# Side-chain recognition between a nanobody and a YCII-related protein

The target was a YCII-related domain-containing protein from Actinomycetes.

Target sequence: MKYLVMIQGTQASYDAMEGRPSPGNPVWSEADLAAMFAHMGAINDDLAETGELVDGNGLAAPAQSRTVLAGPDGKPVITDGPYGETKEVLAGYWVVDCASLERVTEIAARVVACPEPEGSTPSPVVIRPIDSGPEA

Starting nanobody, numbered sequentially: EVQLVESGGGLVQPGGSLTLSCAASGFQFSGSRFAWYRQAPGKKRELVAGVGSEDNTFYMDSVKGRFTISRDNAKNSVYLQMNSLRAEDTAVYYCAAGGLFMFFGAYWGQGTLVTVSS

Folding the sequences together gives this model.
């Protein structure tokens, strides 16, 4: 069964990783970045070896987003820039094909164990089963 | 379609130098983070170095001081300058792109082989 494993973030957390800290979002040192990428890379490699990895991407910061809304006279309203300013947004994801929710929970537990700088505000990893829809 | 194509590998003597290149296409290059990975025979693929969108870099201890990662946004390219090469640097080298986490070597090409032979 397929599951979406969702990693949340904010524009401020992206800024901190690029060297621009803010309250609750300390700068990531070279050692912090190395540790995080090694940890996440190991998870990704293990999922590929077991054949559980279907897809996965890290997303660009919300500042690079485009929002499209319904507008007057059937014309869309297009806004560039961050959305969900004070709220967490999707920062990255895996799609995994696992035997059970228990297995996906083990994967998510490894993700939440990822090293972060002291003083970071932790974000949850959210698991959503992917609806296969009606079958013909 | 996202593509990352590595080049510049070859045979080199211990203590020698090589420059690896990674040409990227199919996504917004300037906002992305990049990394080099390597895989030696019989070993797991390992992270070597990374560069962020603000040119901030990091290196694993095994290569720090010998390797330099860089990016050229005008050419959509990432480079790995490898100096003072050792036998243990022998591996296939891969580049990877990603956002915050860079956990998606999902676009692994063929890589480029570096052989350091005494």
């Amino acid at each position: 069964m397929k599951y979406l494993v969702m990693i949340q973030g904010t524009q401020a957390s992206y800024d901190a990783m690029e060297g621009r800290p803010s309250p609750g979002n300390p700068v990531w040192s070279e050692a912090d970045l190395a540790a995080m990428f090694a940890h996440m890379g190991a998870i990704n490699d293990d999922l590929a070896e077991t054949g559980e990895l279907v897809d996965g991407n890290g997303l660009a910061a919300p500042a690079q987003s485009r929002t499209v809304l319904a507008g007057p006279d059937g014309k869309p309203v297009i806004t560039d820039g961050p959305y969900g300013e004070t709220k967490e947004v999707l920062a990255g994801y895996w799609v995994v094909d696992c035997a059970s929710l228990e297995r996906v929970t083990e994967i998510a537990a490894r993700v939440v164990a990822c090293p972060e700088p002291e003083g970071s505000t932790p974000s949850p990893v959210v698991i959503r089963p992917i609806d296969s829809g009606p079958e013909a | 379609e996202v593509q990352l194509v590595e080049s510049g590998g070859g045979l080199v003597q211990p203590g020698g130098s090589l420059t690896l290149s990674c040409a990227a296409s199919g996504f917004q290059f300037s906002g992305s983070r990049f990394a080099w990975y390597r895989q030696a025979p019989g070993k797991k693929r390992e992270l070597v170095a990374g560069v962020g969108s603000e040119d901030n870099t990091f290196y694993m201890d095994s290569v720090k001081g010998r390797f330099t990662i860089s990016r050229d946004n005008a050419k959509n390219s990432v480079y790995l300058q490898m100096n003072s090469l050792r036998a243990e640097d022998t591996a296939v080298y891969y580049c990877a792109a990603g956002g915050l986490f860079m956990f998606f070597g999902a676009y692994w090409g063929q890589g480029t082989l570096v052989t350091v032979s005494s």

Every structure and binding outcome described here was predicted by computation rather than measured.

## Round 1: T57H

In the starting nanobody, the first reference, T57 of CDR2 only grazed target E30. Predicted binding was unchanged with histidine, and the change was dropped. H57 made the same marginal contact, suggesting that this position contributed little.

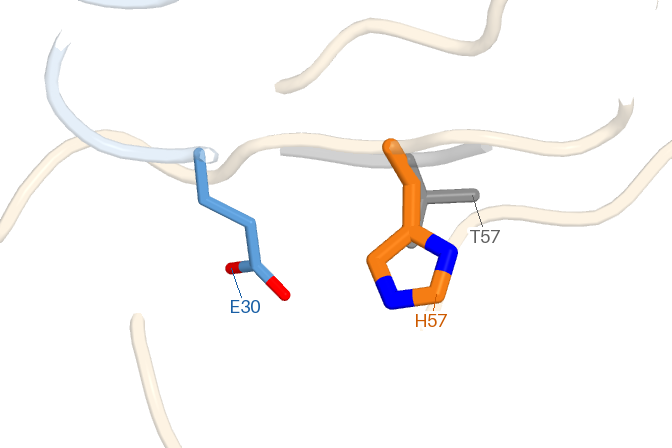
T57H beside target E30, with the old side chain gray, the new one orange and target residues blue. These views use one predicted model apiece and draw its polar contacts as dashes; a bond that most other predictions lack is treated as absent in the text.

## Round 2: E54D + N56M

In CDR2, E54 formed a salt bridge with target R20 and a backbone hydrogen bond to E18, while N56 hydrogen-bonded to the backbone of target M17. The pair came out level and was not kept. The shorter D54 lost both interactions, and M56 rested against target L33 instead. New nonpolar packing may have offset the polar losses.

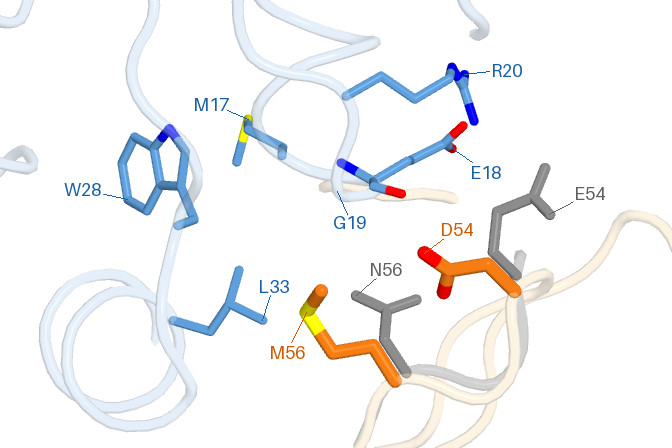
E54D + N56M with target M17, E18, R20 and L33.

## Round 3: G105N

G105 in CDR3 had no consistent target contact. With asparagine, predicted affinity increased, and this design became the reference. N105 merely brushed target G56 and N57, but binder F103 gained target M36, and binder F104 gained I7 and G92. The benefit was probably indirect: replacing a flexible glycine may have settled the neighboring rings into place.

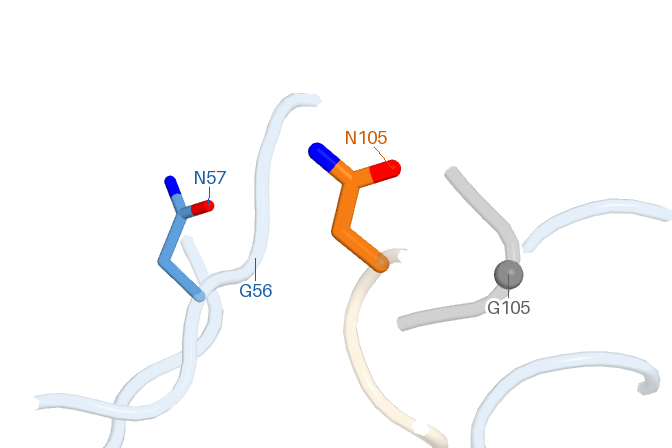
G105N near target G56 and N57.

## Round 4: S53P + L100G

S53 in CDR2 lightly touched target E18, and L100 in CDR3 lay against target Y14 and M17. Predicted binding was improved, and both changes were carried forward.

The nanobody shifted on the target. P53 packed against target E18, G100 made a main-chain hydrogen bond with target strand residue G58, and binder R33 gained a salt bridge to E18, although some other contacts disappeared. Removing the leucine may have let the loop approach the strand, but neither change was tested alone.

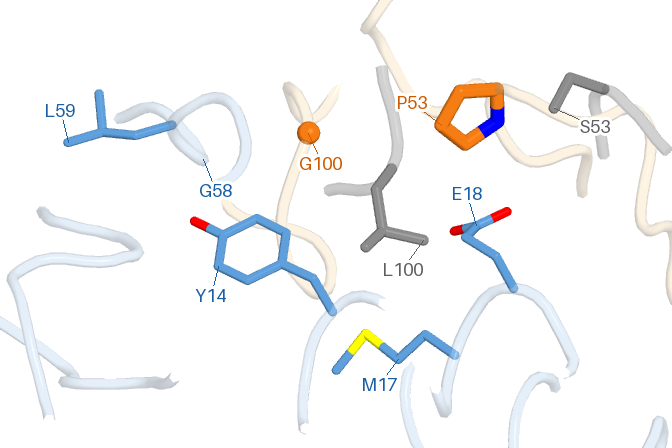
S53P + L100G with target Y14, M17, E18 and G58.

## Round 5: F104V

The CDR3 ring of F104 contacted target I7, M40, N57, G92, Y93 and W94. Valine was about equal by the score, so phenylalanine stayed. V104 held N57, G92 and W94 and added G58. A smaller hydrophobic group apparently sufficed on these strands.

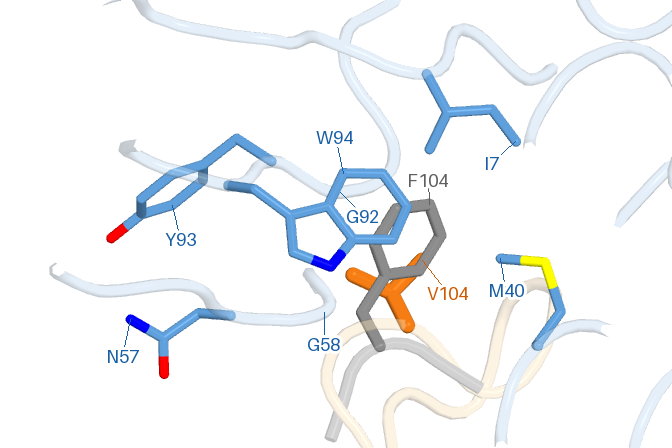
F104V among target I7, M40, N57, G58, G92 and W94.

## Round 6: R33S + M102E

R33 in CDR1 paired with target E18 and leaned on M17 and F37. M102 in CDR3 sat among target I7, M17, M36, M40 and C114. Predicted affinity decreased, and the reference stood. S33 had no steady partner, while E102 retained only M17. The lost salt bridge, a carboxylate facing nonpolar residues, or both could explain the decline.

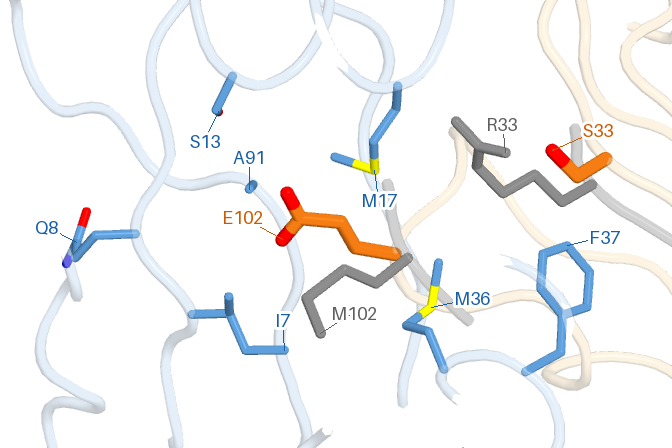
R33S + M102E with target I7, M17, M36 and F37.

## Round 7: P53K + A106L

P53 in CDR2 contacted target E18, and A106 in CDR3 contacted target L53, D55 and G56. The prediction showed no real difference, and neither change was retained. K53 scarcely reached E18 despite its opposite charge, and L106 moved to target N44. The larger side chain seemed to relocate packing without strengthening it.

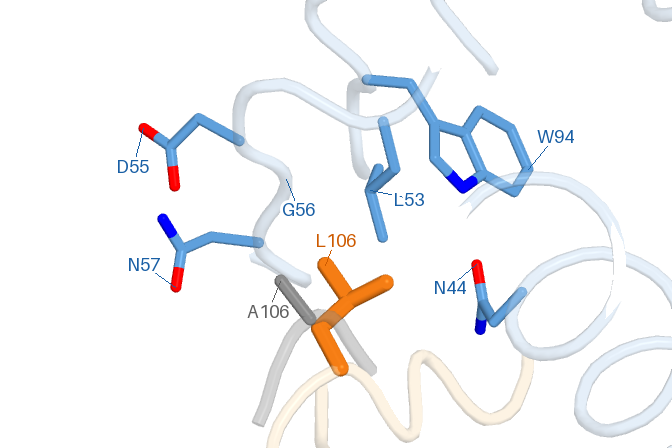
A106L with target N44, L53, D55 and G56.

## Round 8: F101V + F103S

Within CDR3, F101 touched target I7, Y14, M17, G58 and A91. F103 packed against target F37, with a backbone hydrogen bond to N44. Predicted binding was greatly reduced, and the pair was discarded. V101 lost I7 and G58, while S103 touched M36 and F37 but lacked the hydrogen bond. Removing two rings probably left the hydrophobic surface poorly filled, though their individual shares were unresolved.

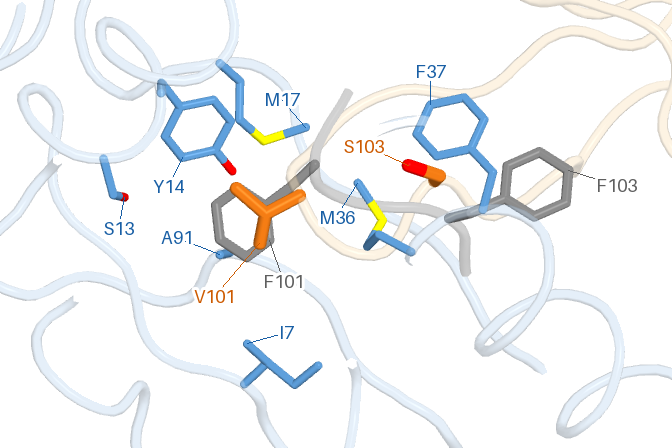
F101V + F103S with target I7, Y14, M17, M36, F37 and A91.

## Round 9: M102L

Binder M102 still lay among target I7, M17, M36, M40 and C114. Leucine left predicted affinity essentially unchanged and was not adopted. L102 packed against target I7, W28 and M36, suggesting that nonpolar character mattered more than the exact partners.

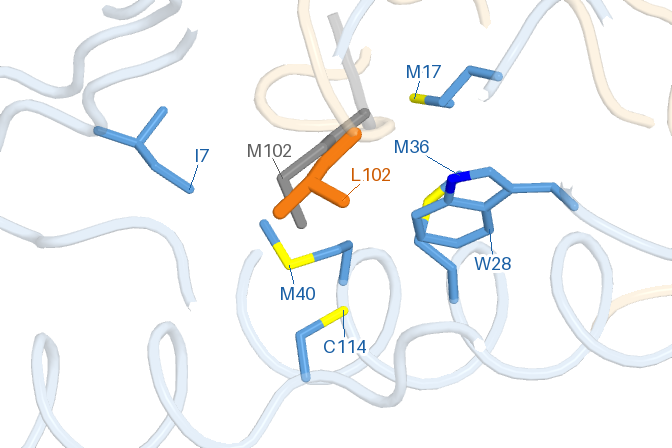
M102L among target I7, M17, W28, M36, M40 and C114.

## Round 10: F101W

Binder F101 spanned target helix residues Y14 and M17 and strand residues I7, G58 and A91. Tryptophan came out behind in the prediction, so phenylalanine remained. W101 gained target S13 and a main-chain hydrogen bond with L59, but lost I7 and G58. The larger ring probably fitted less well, despite the added bond.

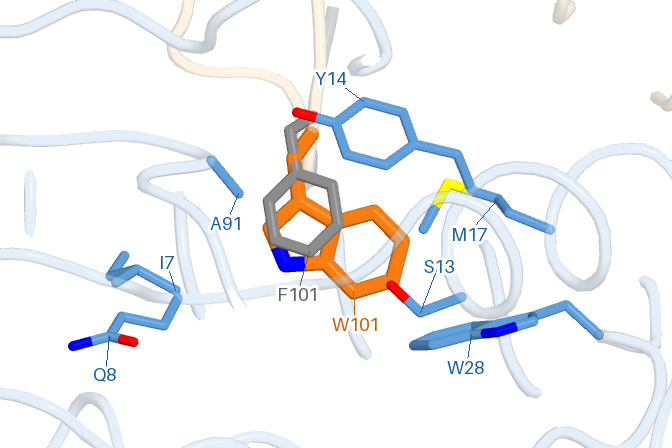
F101W with target I7, S13, Y14, M17 and A91.

## Round 11: E54Y + F104D

Binder E54 touched target E18 and paired with R20, while binder F104 covered the strand surface around target N57 and W94. The variant was inferior by the score and was set aside. Y54 exchanged the salt bridge for packing and a hydrogen bond to target D15. D104 left the strands for target M40 and G41, plausibly because a charge suited its former site poorly, although Y54 could also have contributed to the decline.

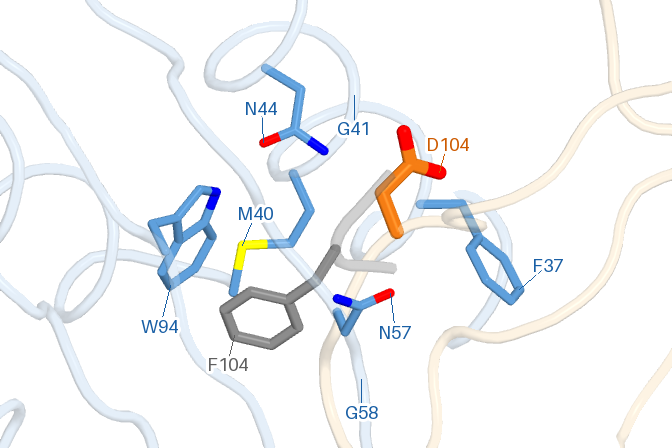
F104D with target M40, G41, N57 and W94.

## Round 12: G52L + N105H

G52 in CDR2 lacked a stable contact, and N105 in CDR3 now skimmed target N44 and L53. This pair came out ahead in the prediction and became the reference. L52 packed against target L33 and F37, and H105 against target M40 and G41, while binder P53 lost its packing on E18. Fuller coverage of the helix probably helped, through either change or both.

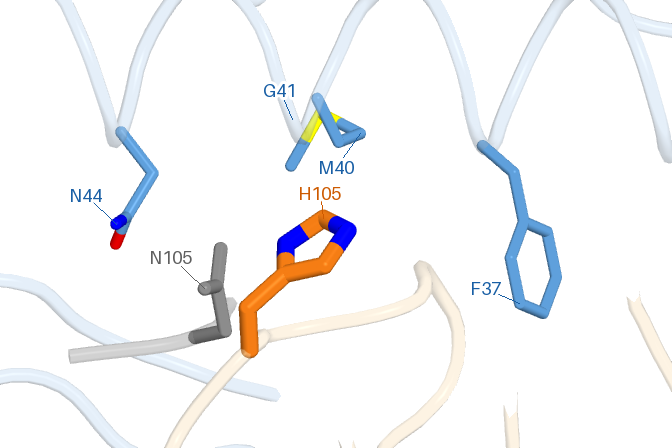
N105H beside target F37, M40, G41 and N44.

## Round 13: G99L + F101I

In CDR3, G99 grazed target G58, and F101 now contacted target S13, Y14, M17 and W28. Predicted affinity decreased sharply, and neither change was kept. L99 formed a main-chain hydrogen bond with G58, but I101 held only Y14 and M17, and binder F103 moved from target F37 to the strands. Added bulk at 99, loss of the ring at 101, or both may have disturbed the loop.

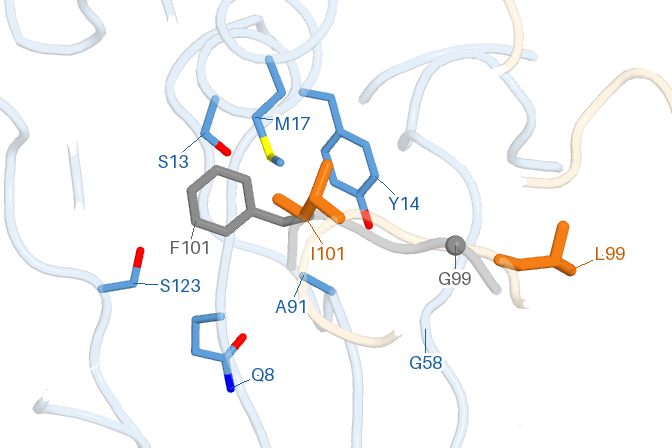
G99L + F101I with target S13, Y14, M17 and G58.

## Round 14: N56A + G99L

N56 in CDR2 no longer had a steady partner, and binder G99 lay just within reach of target G58. Predicted binding was reduced, leaving the reference in place. A56 and L99 behaved like the residues they replaced, so the contacts did not explain the result. The loop may have depended on glycine's backbone freedom.

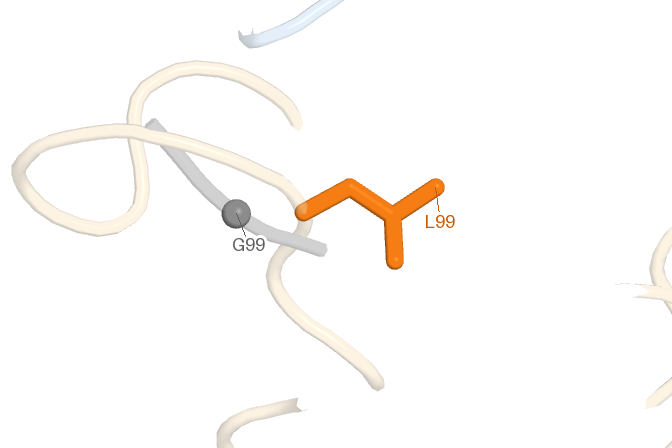
G99L, with no target residue close enough to be drawn.

## Round 15: N56A + M102L

Binder N56 was unengaged, while M102 contacted target I7, M36, M40, C114 and E116. The variant was on a par by the score and was not adopted. A56 stayed unengaged, and L102 kept the nonpolar partners, trading E116 for W28. Tolerance of N56A here pointed to G99L as the likelier cause of the previous decline.

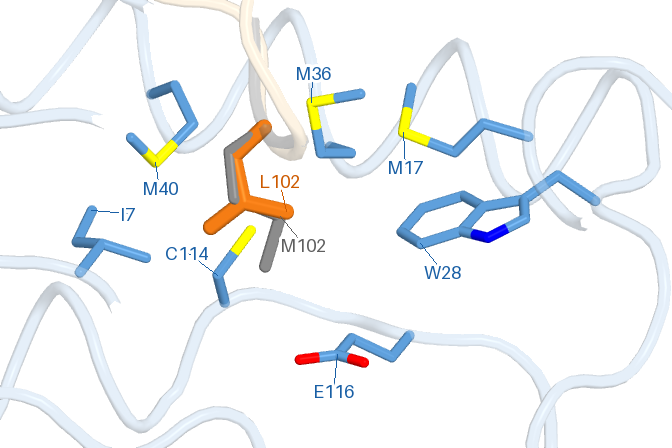
M102L among target I7, W28, M36, M40, C114 and E116.

## What the predictions favored

The best design came from round 12 and carried G52L + S53P + L100G + G105H. Its predicted binding was greatly improved over the start, and its interface was modelled with confidence.

Final sequence: EVQLVESGGGLVQPGGSLTLSCAASGFQFSGSRFAWYRQAPGKKRELVAGVLPEDNTFYMDSVKGRFTISRDNAKNSVYLQMNSLRAEDTAVYYCAAGGGFMFFHAYWGQGTLVTVSS

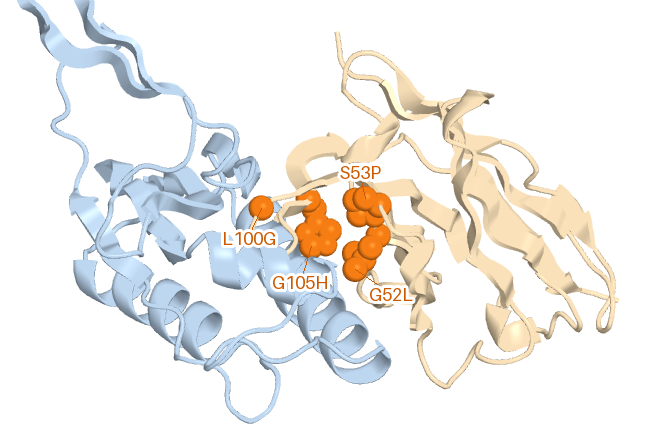
The final complex, with the target pale blue, the binder pale orange and the changed side chains as orange spheres.

The predictions favored a hydrophobic CDR3 core. Phenylalanine was preferred at binder position 101, against target Y14 and M17, and was retained at 103, against M36 and F37. Methionine or leucine served at 102, and phenylalanine or valine at 104. The best design flanked this core with G99, G100 and H105.

Binder R33, A35, L47, L52 and F58 surrounded target F37. Binder K44, R45 and K64, which were never varied, formed salt bridges with target D46, D45 and E30, respectively.

The predictions disfavored tryptophan at 101 and, from paired changes only, smaller residues at 101, serine at 33 or 103, acids at 102 or 104, and leucine at 99.